# Minibinder substitutions against a Rieske 2Fe-2S domain-containing protein

Target, a Rieske 2Fe-2S domain-containing protein from Alphaproteobacteria: MMIELCPSAEIAEGEIKRVDVEGLPAVAIARHEGALYVFPDRCPHADESLAEGWLEDGRVICGVHFAEFDLDTGEVHNPPVGCPNLSFFKCEDRDGTVFALLTGDNANV

Starting minibinder, 93 residues: SEAFQEIARERAEEVMLELIANEFGLNFETFVKMSDEELQYYFHELMEKIMARMNEEGYMDAKNLPDKREMHRIVKSVLEGYFNAVKEEKARQ

A model of the two together, with the target as the first chain:
């Protein structure tokens, strides 16, 4: 089931926005080269927000430990020891509103 | 600015070498003998410690995202330069 997140216009190119969803862990939305990416806001390594990091060269960079996650594949680079890759949720821009598949078969653990 | 970036880069290099020698007790030749996994470990450890030191010394405000992003770019470039030289020397041996 696709869940409404926020207006698409609220995510500018190169920005990461945290969205809180009732009853679910928070998600982050990034816009890179026009495309939208939805992923867990919690960094895979530690309890910190990826939306408080930044985008650089097609990667999301954690602002605390500086792990880098490839937006195309989720592959982690320069990680703390044992940091897993980042998972993405299927998402759509429906008439200017961002929706994502956050429940059921979208478990990217 | 270009002048600030040059000053910050020079300081980051000094901090990197200080940490390698004084905190880790290592040098270039010890890194040449390390595995890729060990090199990745120290790259990460140095990144965190240099970023913290640059904040402590006032070269960036860690609460200001643009400052942190710029400093990360500078420090990453410094570390890549050092570790690329290590990898080139490993390949010669």

The site spans the target's strand residues Trp54, Leu55, Glu56, Arg59, Ile61, Phe66 and Glu68, along with loops bearing Gly63 to His65 and Asn78 to Val81. Binder helix 3 lies against the loops and Phe66, while helix 4 covers the strands.

All structures and binding effects here are computed, not measured. Each mutant is made from the current lead, the best design so far, and compared with it.

## R69H

With R69H, predicted binding suffers. Binder Arg69 rests on target Trp54, hydrogen-bonds to the Leu55 backbone and forms a salt bridge with Glu56. Histidine keeps only the Trp54 contact. Binder His72 and Lys76 pick up Glu56, but Arg73 lets go of it and Gln40 leaves target Pro79. A short, mostly neutral ring may suit this acidic spot poorly.

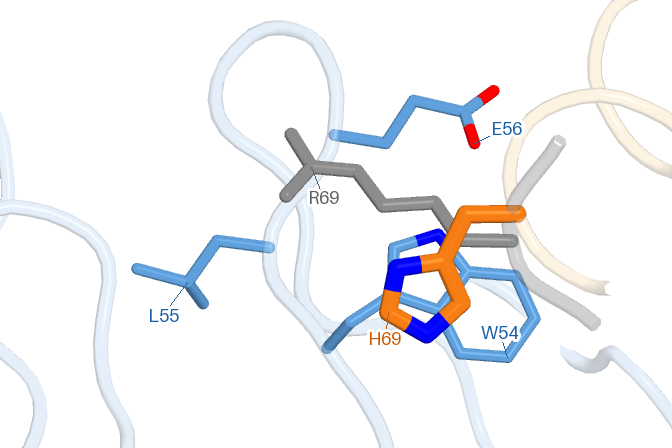
R69H beside target Trp54, Leu55 and Glu56, with the old side chain in gray, the new one in orange and target residues in blue. Throughout, dashed lines are the polar contacts of just the one model drawn; only those that persist from model to model count as bonds in the text.

## R73N

With R73N, the binder is expected to bind less tightly. Binder Arg73 also forms a salt bridge with target Glu56, which the shorter, uncharged asparagine only grazes. Losing that charge pair is the likely cost.

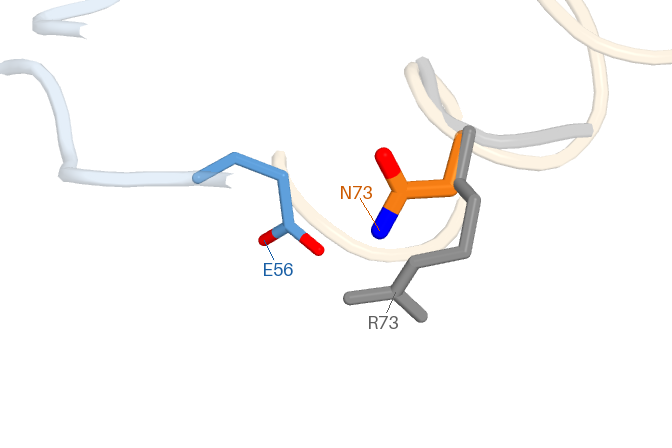
R73N beside target Glu56.

## R73D

With R73D in place, the target is predicted to be engaged far worse than by the current lead. Aspartate replaces the salt bridge with a negative charge near target Glu56, and binder His44 loses touch with target His65. Repulsion would explain why this costs more than asparagine.

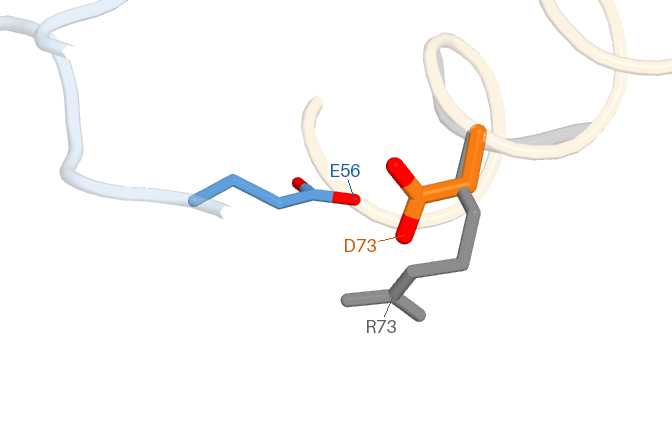
R73D beside target Glu56.

## E48V and H72W

The mutant combining E48V and H72W is predicted to be a tighter binder than the current lead. Binder Val48 packs against target His65, as the glutamate did, but without a charge. Binder Trp72 keeps the histidine's contacts with target Trp54, Ile61 and Phe66 and extends to Glu56 and Glu68.

A larger ring plausibly covers this hydrophobic patch more fully, though the comparison cannot divide the credit between the substitutions. Both are carried forward.

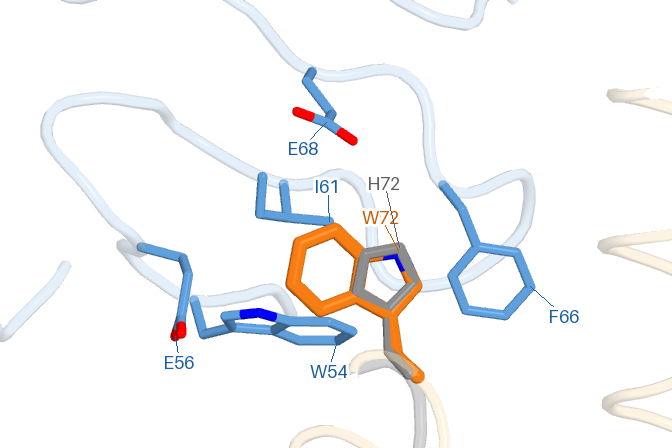
H72W among target Trp54, Glu56, Ile61, Phe66 and Glu68.

## R69E

For the R69E mutant, the computed result is a loss of binding relative to the current lead. Glutamate stays against target Trp54 but gives up the Leu55 hydrogen bond and brings like charge near Glu56. Binder Leu65 also slips off Trp54. As at position 73, repulsion is a likely contributor.

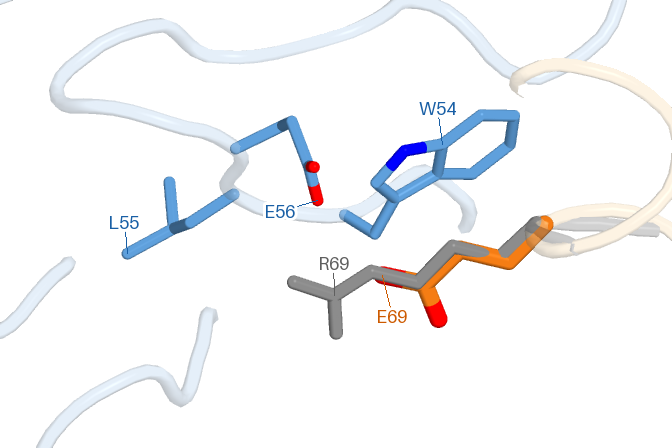
R69E beside target Trp54, Leu55 and Glu56.

## R69K

With the current lead as the baseline, R69K leaves predicted affinity about level. Lysine retains the contact with target Trp54 but neither the Leu55 hydrogen bond nor the Glu56 salt bridge, so those bonds appear dispensable. Given the histidine and glutamate results, a long, positive side chain may be what matters here. The lead keeps Arg69.

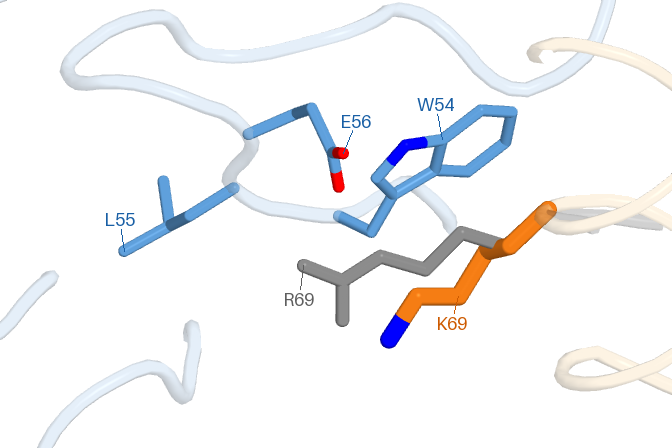
R69K beside target Trp54, Leu55 and Glu56.

## H44N

With H44N, predicted binding improves. Binder His44 lies against target His65, Pro79 and Pro80. Asparagine keeps the proline contacts and hydrogen-bonds to the backbone of His65 and Asn78. Its small amide can both donate and accept hydrogen bonds, which probably suits the exposed backbone of these loops. Asn44 joins the lead.

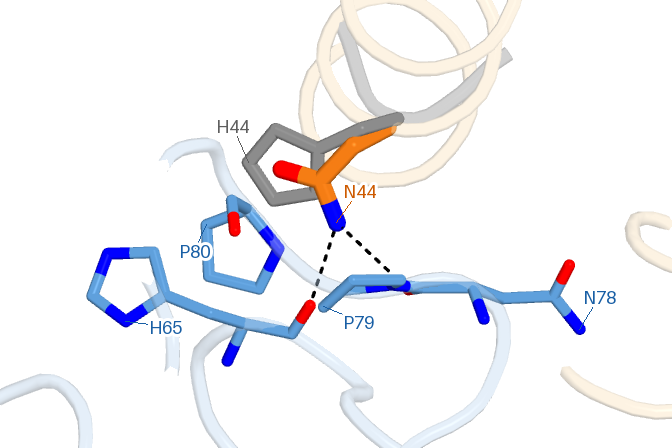
H44N among target His65, Asn78, Pro79 and Pro80.

## N44L

With N44L, the binder is expected to bind far less tightly. Leucine is similar in size to asparagine, but its side chain cannot hydrogen-bond, and only the contact with target Pro80 survives. Binder Tyr41 also loses target Val81, and Trp72 loses Glu68. This supports the idea that position 44 depends on polar bonds to the loops.

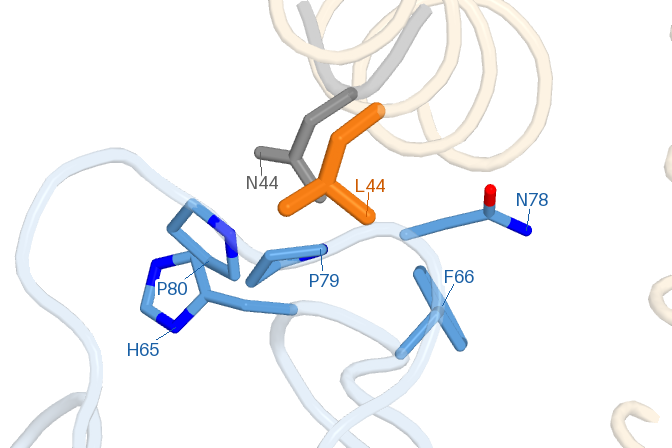
N44L near target His65, Phe66, Asn78, Pro79 and Pro80.

## M51Y and R69Y

With M51Y and R69Y in place, the target is predicted to be engaged far worse than by the current lead. In the lead, binder Met51 lies on target Phe66, and Arg69 meets Trp54, Leu55 and Glu56. The mutant cannot be placed reliably on the target, so its contacts are unknown. Rigid rings may fit badly where flexible chains sat, but neither substitution can be singled out.

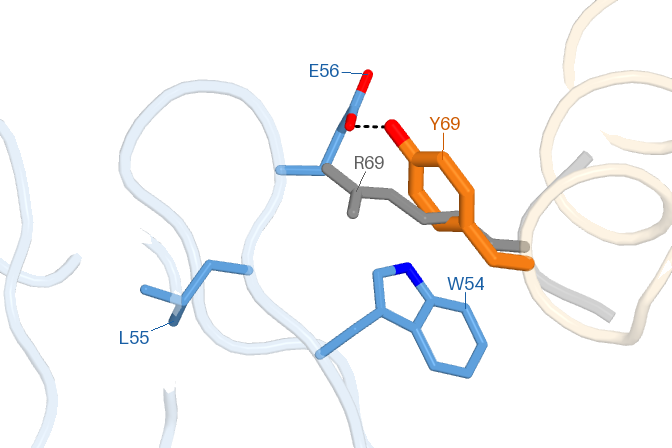
R69Y with target Trp54, Leu55 and Glu56.

## Q40W

The Q40W mutant is modelled as a much looser binder than the current lead. Binder Gln40 rests on target Pro79, whereas tryptophan sits against Asn78 instead. Over on helix 4, binder Leu65 loses target Trp54. The bulky ring may be shifting the way the binder sits.

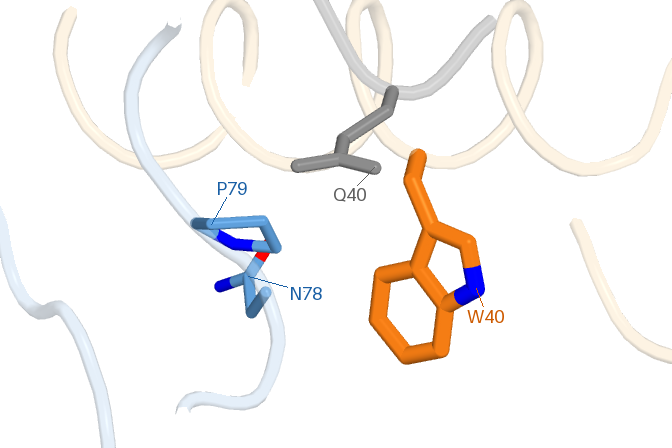
Q40W beside target Asn78 and Pro79.

## K76Y

For the K76Y mutant, the prediction is a loss of binding relative to the current lead. Binder Lys76 forms a salt bridge with target Glu68, despite lying near the positive Arg59. Tyrosine merely brushes these residues and Asn78. Binder Trp72 loses Glu68 too, while Arg73 gains packing against Glu56. The salt bridge seems to be worth more than relief from the nearby like charge.

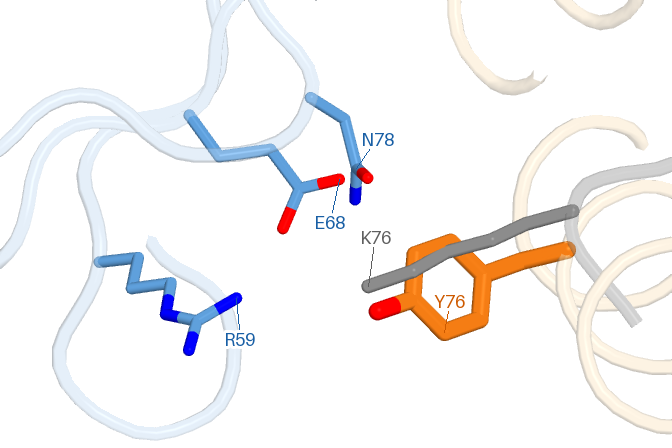
K76Y near target Arg59, Glu68 and Asn78.

## K68L

Against the current lead, K68L keeps predicted affinity roughly at baseline. Binder Lys68 lies on target Trp54 and hydrogen-bonds to the Gly63 backbone. Leucine gives up that bond but packs against Trp54, Gly63 and Phe66, apparently an even trade. The lead keeps Lys68.

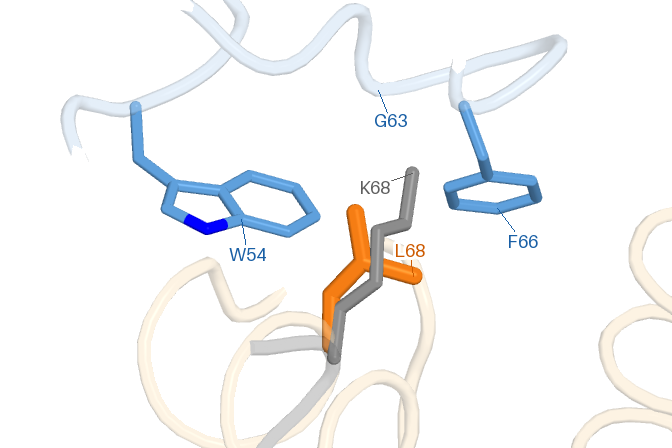
K68L beside target Trp54, Gly63 and Phe66.

## Q40T

With Q40T, computed binding improves. Threonine rests on target Pro79 just as glutamine does, so the contacts do not explain the gain. A compact side chain may simply fit this loop more easily, which would agree with the tryptophan result. Thr40 is carried forward.

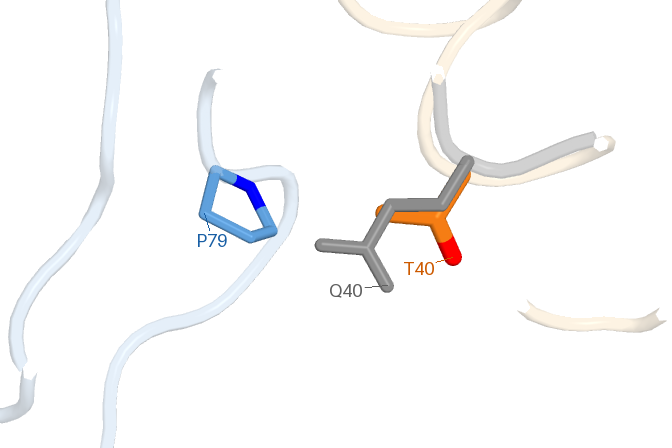
Q40T beside target Pro79.

## F43H and K68R

With F43H and K68R, the binder is expected to bind much less tightly. Binder Phe43 packs against target Asn78, which histidine scarcely reaches. Arg68 stays on target Trp54, but its backbone hydrogen bond goes to Glu52 in place of Gly63. Since leucine does without the Gly63 bond, weaker packing at position 43 is a reasonable suspect, although neither substitution is tested alone.

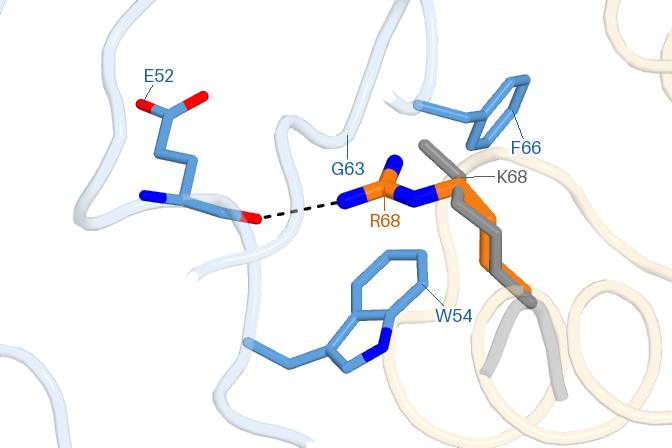
K68R near target Glu52, Trp54, Gly63 and Phe66.

## V48E

With V48E in place, the target is predicted to be engaged worse than by the current lead. In this lead, binder Val48 touches target His65 and Phe66, and the restored glutamate touches only His65. Binder Asn44 trades its hydrogen bond to His65 and its packing on Pro79 for a bond to the Pro79 backbone. New contacts from binder Thr40 to target Asn78 and from Leu65 to Gly53 do not compensate.

This reversion suggests that valine contributes in its own right, probably as a nonpolar partner for the Phe66 ring.

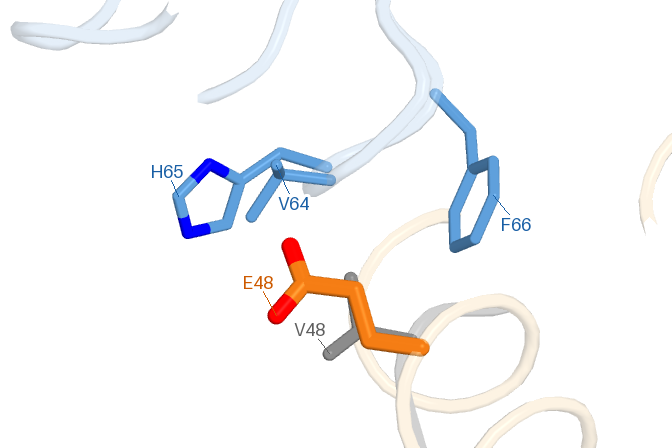
V48E beside target Val64, His65 and Phe66.

## M47L

The M47L mutant is predicted to be a looser binder than the current lead. Both side chains pack against target Phe66, so the contacts offer no explanation. Unbranched methionine may mould to the ring better than leucine can.

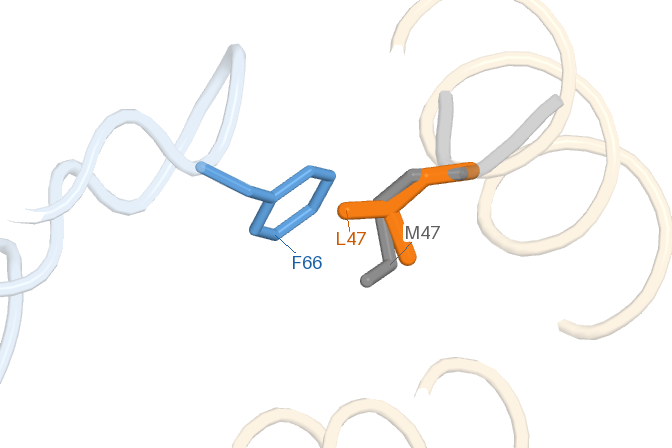
M47L beside target Phe66.

## Y41F

For the Y41F mutant, the computed result is near parity in binding with the current lead. Either ring rests on target Val81, which suggests that the hydroxyl adds little. The lead keeps Tyr41.

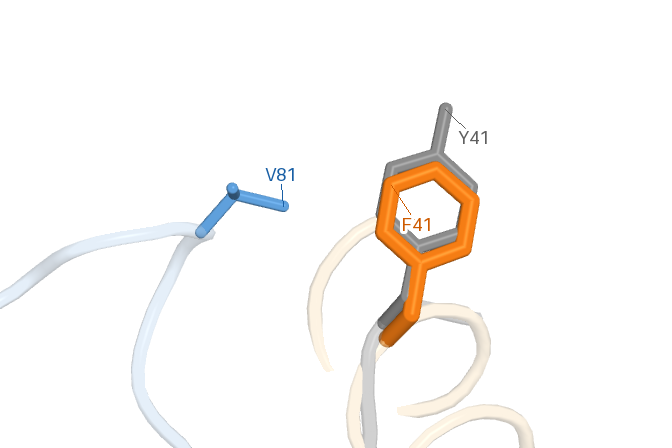
Y41F beside target Val81.

## V48A and K76R

Relative to the current lead, V48A with K76R sharply lowers predicted affinity. Alanine loses valine's contact with target His65 and hardly reaches Phe66. Arg76 forms a salt bridge with target Asp57 instead of Glu68 and is no longer close to Arg59.

As with V48E, binder Asn44 moves its His65 hydrogen bond to Pro79 and stops packing there, while Thr40 gains target Asn78. The repeat hints that Val48 helps seat helix 3, but either substitution could account for the loss.

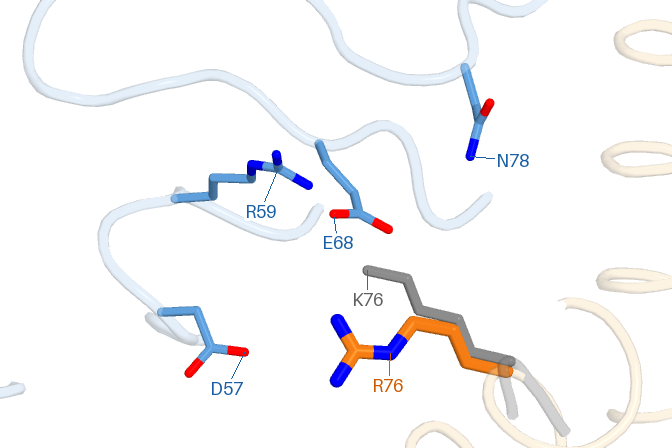
K76R near target Asp57, Arg59, Glu68 and Asn78.

## R73E

With R73E, predicted binding suffers badly. Glutamate removes the salt bridge and sets a negative charge near target Glu56. Aspartate has much the same effect, so charge rather than length is the likely problem.

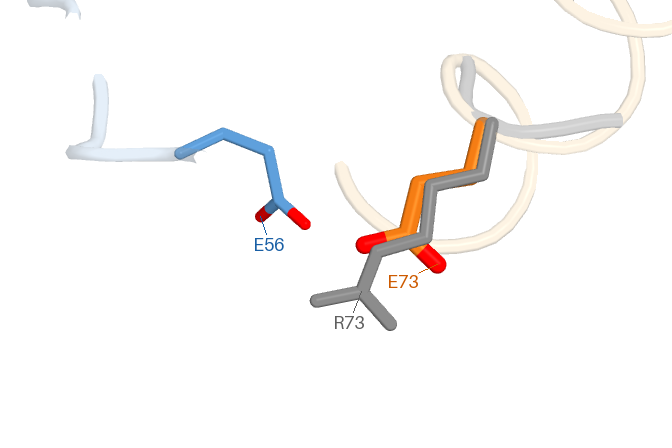
R73E beside target Glu56.

## Final design

The best design is the Q40T mutant, which carries Q40T, H44N, E48V and H72W. It is predicted to bind far better than the starting design, and its interface is modelled with confidence.

Final sequence: SEAFQEIARERAEEVMLELIANEFGLNFETFVKMSDEELTYYFNELMVKIMARMNEEGYMDAKNLPDKREMWRIVKSVLEGYFNAVKEEKARQ

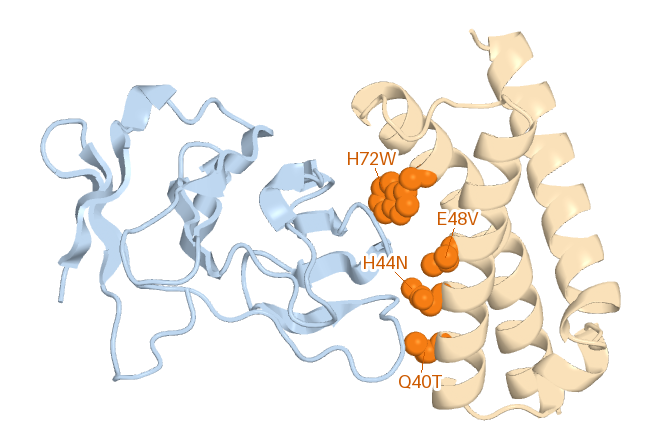
The final complex, with the target in pale blue, the binder in pale orange and the side chains that differ from the start as orange spheres.

## What this target wants

Along the target's loops, the predictions favor compact side chains on helix 3: asparagine at binder position 44 to hydrogen-bond to the backbone of His65 and Asn78, and threonine at 40 against Pro79. Either tyrosine or phenylalanine serves at 41, against Val81. Phe43 is best retained, though the evidence comes from a double mutant.

Around target Trp54, Ile61 and Phe66, they favor nonpolar cover, supplied by binder Met47, Val48, Met51, Leu65 and Trp72. Of these, only Met47 and Val48 are supported by single substitutions. Position 68 accepts lysine or leucine.

Facing the target's acidic residues, they favor positive charge on helix 4: arginine at 73 and arginine or lysine at 69 near Glu56, and lysine at 76 for Glu68.

The predictions argue most strongly against an acid at binder position 73, leucine at 44 and tryptophan at 40. They also disfavor glutamate at 48 or 69, leucine at 47, and neutral replacements at 69, 73 or 76.